The binder covers a surface made largely of loops, with some adjoining helical residues, on a toxin from Enterobacterales. It is a minibinder of 74 residues that meets this surface with two helices.

Target sequence: MTMINTATPMTANARQALAEYQQLLTWLLGHCYGLELNDTPYHDDQAIAQQIEHGITVRETINELVEKFDLVRIERPGFSLMAQDPTLSGGDMLRARSALGLRSPVIRRLT

Starting binder: SLSIKDRISLAQLRQLKVYLKRMYEEGATKKEIEEVEEKIEKLLDELEMKLPPEKRKEYKEMIKKLREKAKERQ

Here is the predicted structure of the unmutated complex.
Amino acid sequence: MTMINTATPMTANARQALAEYQQLLTWLLGHCYGLELNDTPYHDDQAIAQQIEHGITVRETINELVEKFDLVRIERPGFSLMAQDPTLSGGDMLRARSALGLRSPVIRRLT
Amino acid sequence: SLSIKDRISLAQLRQLKVYLKRMYEEGATKKEIEEVEEKIEKLLDELEMKLPPEKRKEYKEMIKKLREKAKERQ
């Protein structure tokens, strides 16, 4: 059974995590690769929930698709798209969060 | 219904068609253009679904027209 179960009400925290993950997937797939969420297994919320449950980040999820399907990035300047590394970097994640108005990881003390 | 692989391949084909038009218009190198054209051909060949012959021909005619248009600019 997944951590997020439609038969049981999700916590506000779990719902927020799912929504944020989905937002980042949608933006990065579209902006960087020209894909819609519906082109991937992650159109299904349960597939997203499974990634979250297994601790797989948005970056890792997308980079797995990139490698499996030989995706190319379409948004970078110049025309060297076949020669450049098509995977997402940490910087790409920061740019996506900024574009979506999501907070960068807050520097805060644990506890 | 389409497999996930075919959905992604078709999405890539749509994006690369647009991208290739931009490459020809903005003067990408011959090598850059050839690599993208090769990827389009590979994606067409890897589709599990059978494309109608006219659909596959559309990509070939698009590439031919782009090449002709580029020659006119030289």

All structures and binding effects here are computed, and none has been measured. Each variant is made from and compared with the parent, the best design so far. Residues belong to the binder unless marked as the target's.

## Variant 1

K5 in helix 1 rests against target F69, while Y24 has no lasting target contact. If only improved binding counts, does K5R/Y24F qualify?

Prediction: It qualifies; modelled binding goes up, and this becomes the parent. R5 keeps target F69 and adds a hydrogen bond to the backbone of target K68. F24 stays off the interface, so arginine's longer reach is a plausible cause, though neither mutation is tested alone.

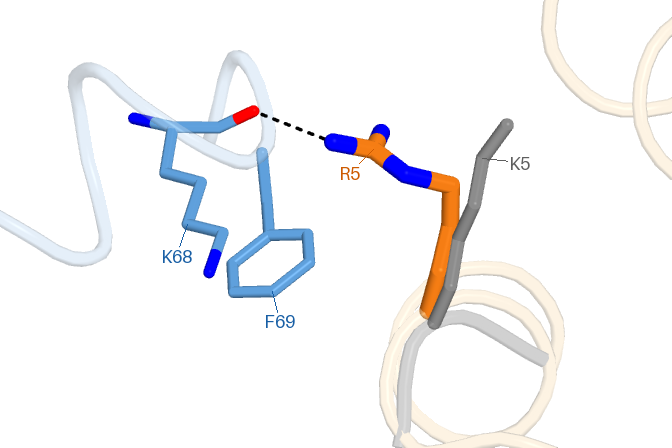
K5R beside target K68 and F69, with the old side chain gray, the new one orange and target residues blue. These views use one predicted model apiece and draw its polar contacts as dashes; the discussion ignores those that don't recur across predictions.

## Variant 2

I8, a helical turn further along, also touches target F69. Does I8M hurt binding?

Prediction: Yes, computed binding suffers, and the parent stays. M8 reaches target T40 and L71 as well as F69, so the contacts do not explain the loss.

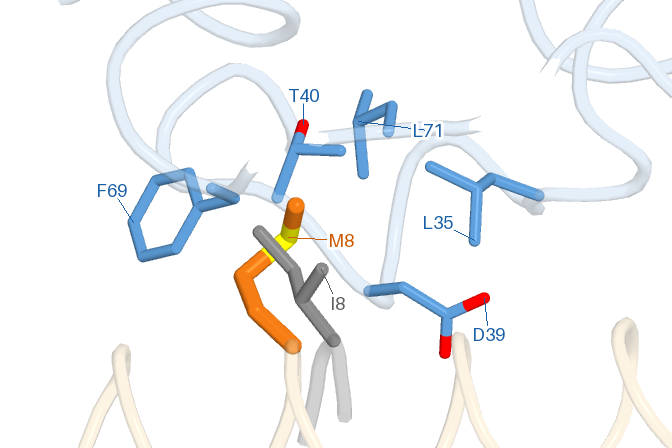
I8M with target T40, F69 and L71.

## Variant 3

I8 meets target F69, and A11 only grazes target L35 and D39. Where does I8M/A11G stand relative to the parent?

Prediction: Behind it in modelled binding. M8 again spans target T40, F69 and L71, while G11 keeps alanine's faint contacts. Since I8M loses ground alone, glycine need not be at fault.

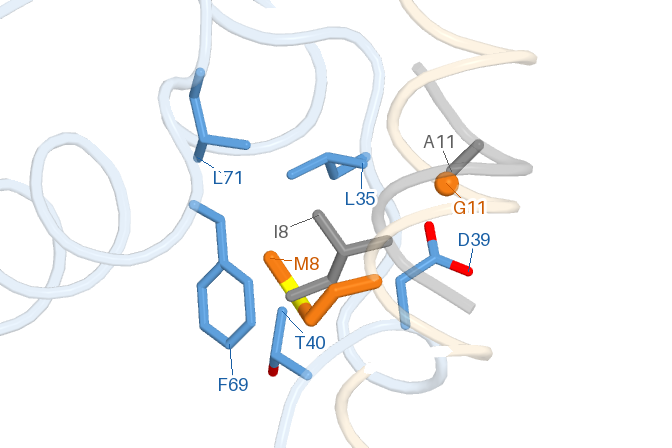
I8M/A11G with target L35, D39, T40, F69 and L71.

## Variant 4

A11 brushes target L35 and D39. R22 lies against target F79, which the loop residue A28 just reaches. What is A11M/R22H/A28M likely to do to binding?

Prediction: Likely diminish it greatly. No reliable bound arrangement emerges, so the new contacts are unknown. Crowding by the larger methionines is one possibility.

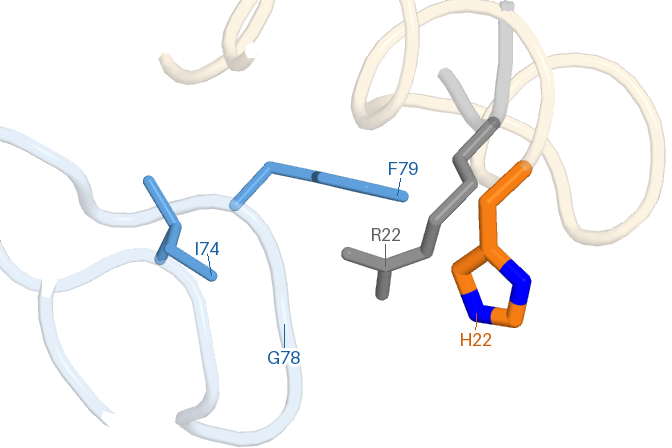
R22H overlaid on the parent's pose, with target I74, G78 and F79.

## Variant 5

R5 engages target K68 and F69, Q15 touches target G34, and M23 meets target F79. Does R5Q/Q15T/M23W qualify as an improvement?

Prediction: It does not; predicted binding falls steeply. Q5 loses the bond to target K68, although T15 and W23 bond to the backbones of target G34 and G78, respectively. W23 spreads over target G78 through L81 while Y19 and R22 lose target F79, suggesting that its bulky ring displaces useful neighbours.

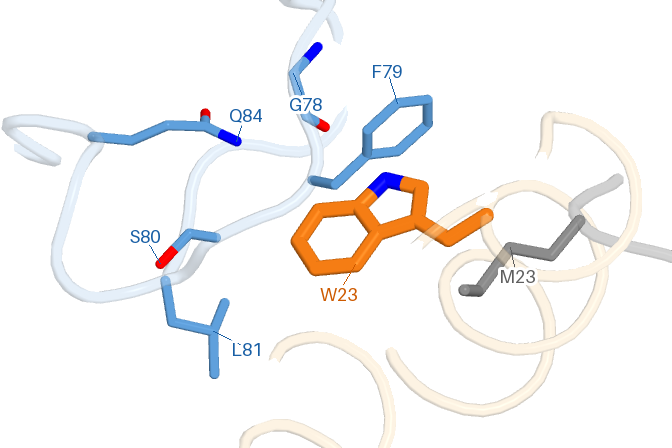
M23W with target G78, F79, S80 and L81.

## Variant 6

I4 sits on target P41, and E35 in helix 2 on target M82. Would I4R/E35I harm binding?

Prediction: Yes, binding is expected to weaken. R4 adds target T40 and a hydrogen bond to target H43, and I35 adds target L81. However, R5 and K39 lose their bonds to the target backbone, which may outweigh these gains.

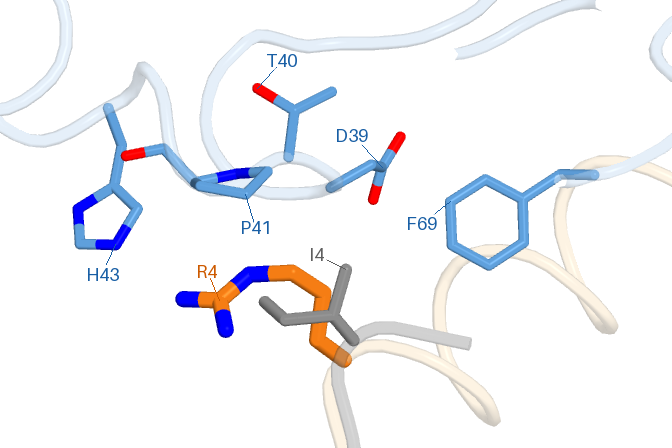
I4R with target T40, P41 and H43.

## Variant 7

Q12 bonds to the backbone of target F69 and touches target L71. R14 forms a salt bridge with target D39, and E35 meets target M82. How does Q12K/R14K/E35R compare with the parent?

Prediction: Far behind in computed binding. K12 pairs with target D70 and K14 with target E36 and D39, but R35 has no stable partner, and I4 and R5 lose their contacts. The new charge pairs may pull helix 1 out of place.

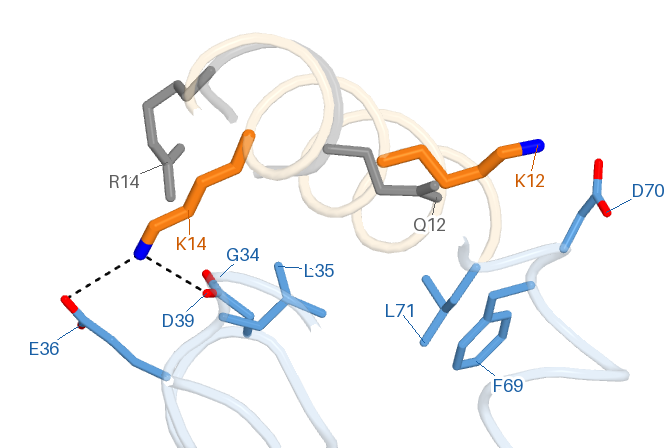
Q12K/R14K with target E36, D39, F69 and D70.

## Variant 8

E26 and E32 both touch target F79. K39 bonds to the backbone of target D70 and lies along target V72 and L81. What should E26N/E32L/K39H do to binding?

Prediction: It is expected to diminish it sharply. N26 leaves the interface, L32 adds target S80 and L81, and H39 touches target D70 without the hydrogen bond. Q12 loses its bond to target F69, Y19 loses target I74 and F79, and E46 nears the like-charged target D70, suggesting an unfavorable shift of the interface.

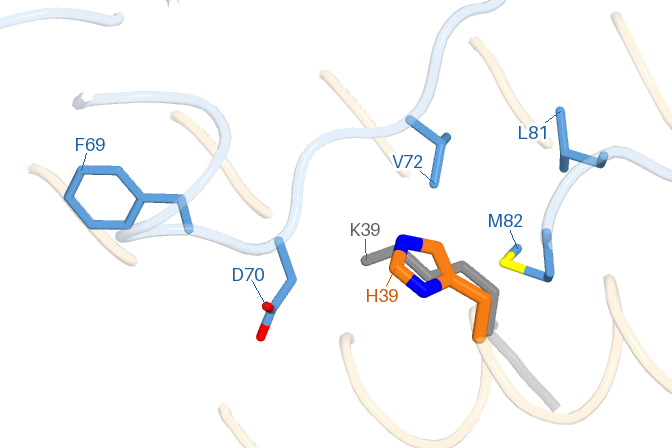
K39H with target D70, V72, L81 and M82.

## Variant 9

R5 holds target K68 and F69, while G27 in the loop skims target F79. Does R5L/G27Y earn a place by improving binding?

Prediction: No; modelled binding drops a long way. L5 keeps target F69, but its side chain cannot hydrogen bond. Y27 gains little contact, and Y19 loses target I74. Both the missing bond and the loss of a flexible loop glycine could contribute.

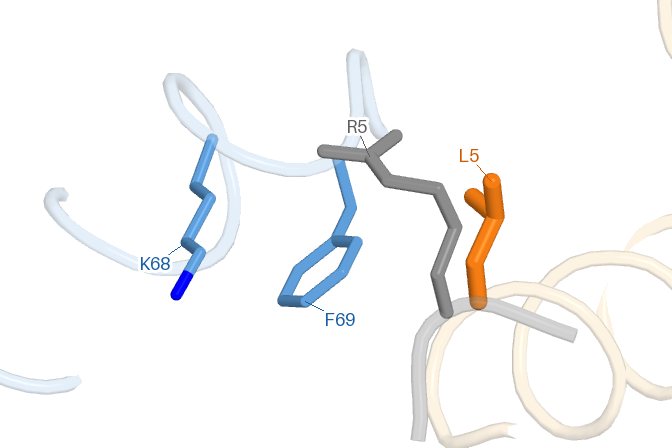
R5L with target K68 and F69.

## Variant 10

K39 runs past target V72 and L81 and bonds to the backbone of target D70. Does K39W hurt binding?

Prediction: Yes, predicted binding suffers. W39 touches all of these and target M82, but the hydrogen bond is gone. The site seems to suit a slender chain with a donor at its tip.

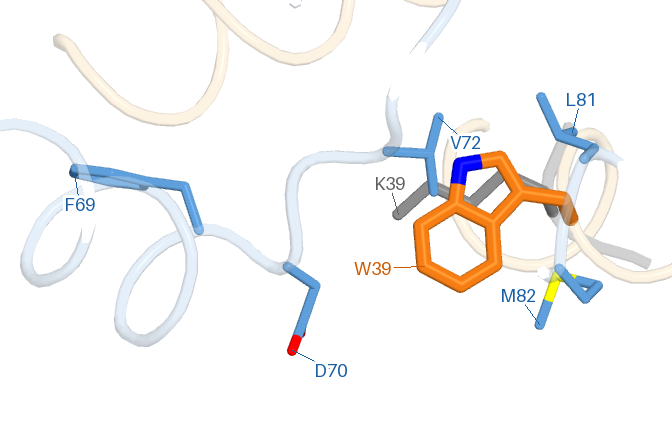
K39W with target D70, V72, L81 and M82.

## Variant 11

Q12 bonds to the backbone of target F69 and rests on target L71. Where does Q12R stand against the parent?

Prediction: Far behind in predicted binding. R12 keeps both contacts and adds a salt bridge and a backbone bond with target D70. Elsewhere, Q15 changes partners, R5 loses target K68 and Y19 loses target I74. Accommodating the longer side chain probably disturbs the rest of helix 1.

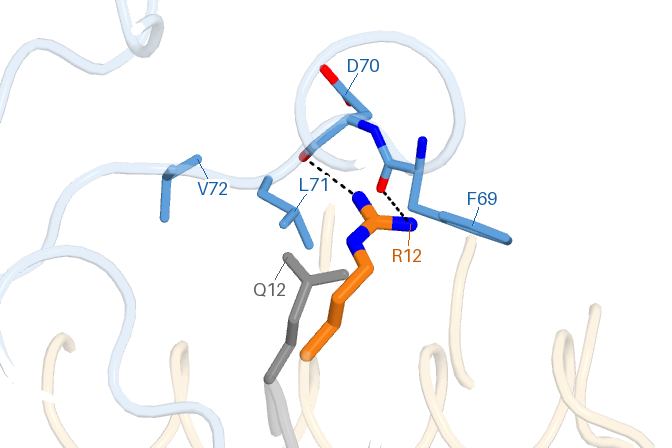
Q12R with target F69, D70 and L71.

## Variant 12

The amide of Q12 sits against target L71 and bonds to the backbone of target F69. What is the similarly sized replacement Q12E likely to do?

Prediction: Weaken modelled binding. E12 retains only target L71. A carboxylate cannot donate a hydrogen bond to a backbone carbonyl, and its charge may be unwelcome near target D70.

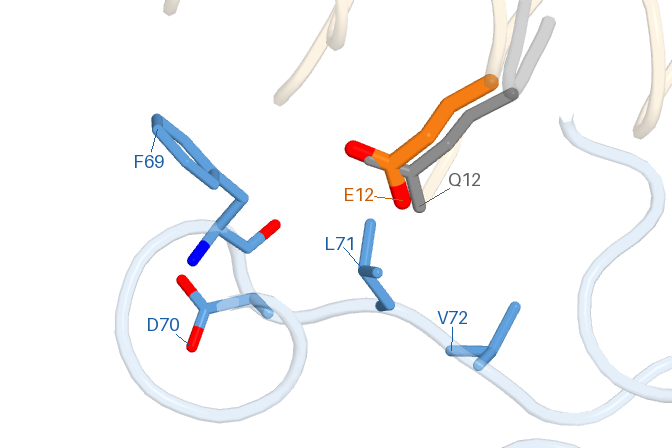
Q12E with target F69, D70 and L71.

## Variant 13

I8 touches target F69, Q15 meets target G34, and Y19 nestles among target I74, F79 and L81. Does I8M/Q15G/Y19F qualify as an improvement?

Prediction: It does; computed binding rises, and this becomes the parent. M8 adds target T40, G15 lightly meets target Y33, G34 and I74, and F19 keeps tyrosine's partners. V18 now reaches target I74, and E32 and E35 engage target S80. Trimming positions 15 and 19 may let the helices settle closer. No single mutation can be credited, and I8M alone is unfavorable.

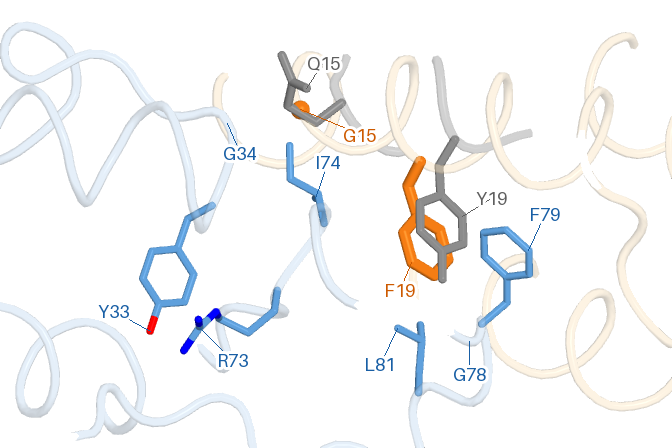
Q15G/Y19F with target Y33, G34, I74, F79 and L81.

## Variant 14

R5 engages target K68 and F69, G15 skims target Y33, G34 and I74, and E32 touches target F79 and S80. Would R5K/G15R/E32D damage binding?

Prediction: Yes, modelled binding suffers badly. K5 loses target K68, and the shorter D32 loses target S80. R15 presses on target G34 and I74, while V18 loses target I74 and R22 its backbone bond to target R76. Refilling position 15 may wedge the surfaces apart, though its effect is not isolated.

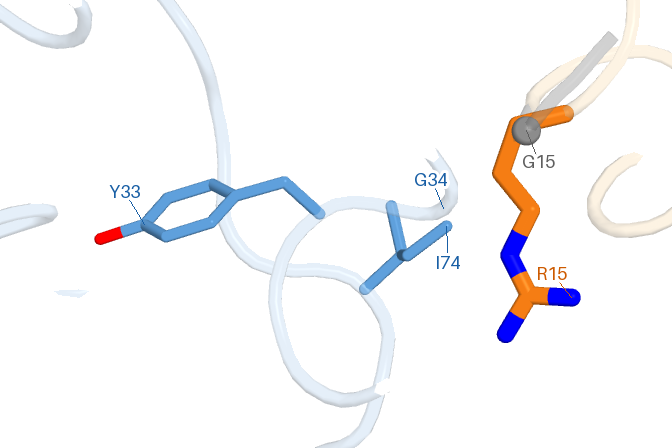
G15R with target Y33, G34 and I74.

## Variant 15

A11 touches target D39, R14 forms a salt bridge with it, and E26 lies on target F79. Where does A11S/R14P/E26K stand relative to the parent?

Prediction: Behind it in computed binding. S11 hydrogen bonds to target D39 and K26 keeps target F79, but P14 gives up the salt bridge and Q12 loses its bond to target F69. Proline may also distort helix 1.

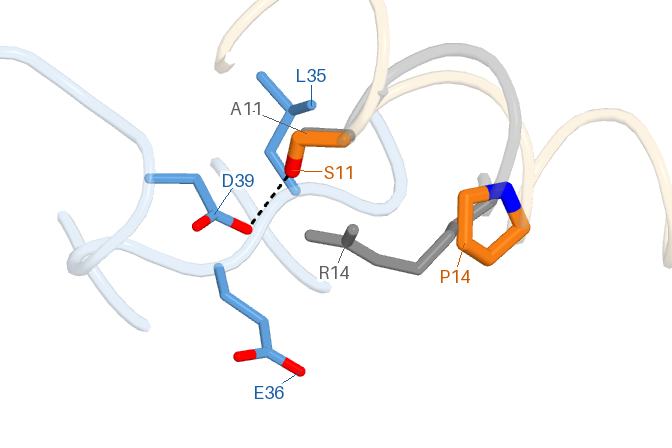
A11S/R14P with target L35, E36 and D39.

## Variant 16

A11 rests against target D39. What is A11G alone likely to do to binding?

Prediction: It is expected to enhance it, and the mutation is kept. G11 only brushes target G34, L35 and D39, but M8 gains target L71 and R14 gains target E36. Removing the methyl group probably allows a closer approach. In variant 3, the cost of I8M or the different neighbours may mask this benefit.

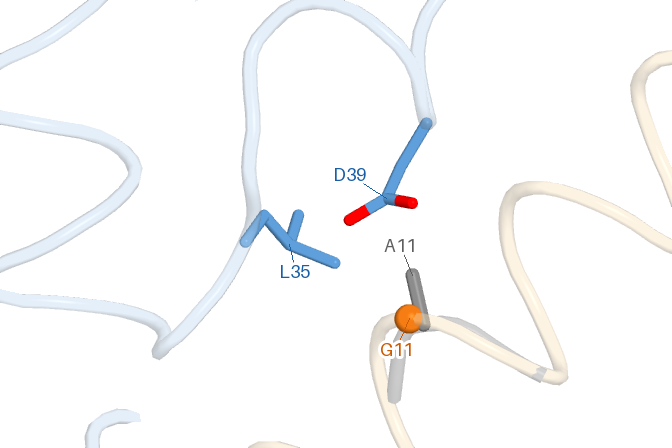
A11G with target L35 and D39.

## What the target wants

The best design is variant 16, carrying K5R/I8M/A11G/Q15G/Y19F/Y24F, and it is predicted to bind far better than the start.

Final binder: SLSIRDRMSLGQLRGLKVFLKRMFEEGATKKEIEEVEEKIEKLLDELEMKLPPEKRKEYKEMIKKLREKAKERQ

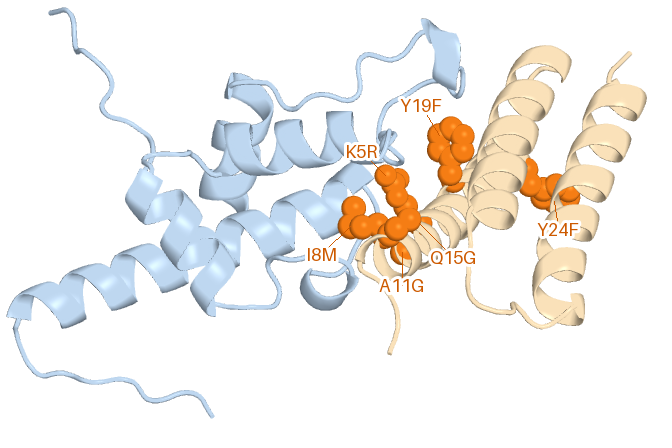
The final complex, with the target pale blue, the binder pale orange and side chains that differ from the start as orange spheres.

The predictions favor a helix 1 with little bulk facing target G34 and L35: glycine at 11 and, less certainly, at 15. Nonpolar packing lies on either side. I4 meets target P41, M8 covers target T40, F69 and L71, and the aromatic F19 sits among target I74, F79 and L81, supported by V18, R22, M23 and V36. Methionine at 8 is favored only in combination with other changes.

Among polar residues, the predictions favor neutral glutamine at 12 and lysine at 39, which bond to the backbones of target F69 and D70. The best design also keeps R14 paired with target E36 and D39, and glutamates at 32 and 35 beside target S80. R5 stays on target F69, although its bond to target K68 is absent from the final model.

The predictions disfavor either charge at 12 and a bulky ring at 39. Evidence from combined mutations also argues against large residues at 11 and 15, tryptophan at 23 and proline at 14. Extra contacts at one position often fail to raise predicted binding when established ones are lost elsewhere.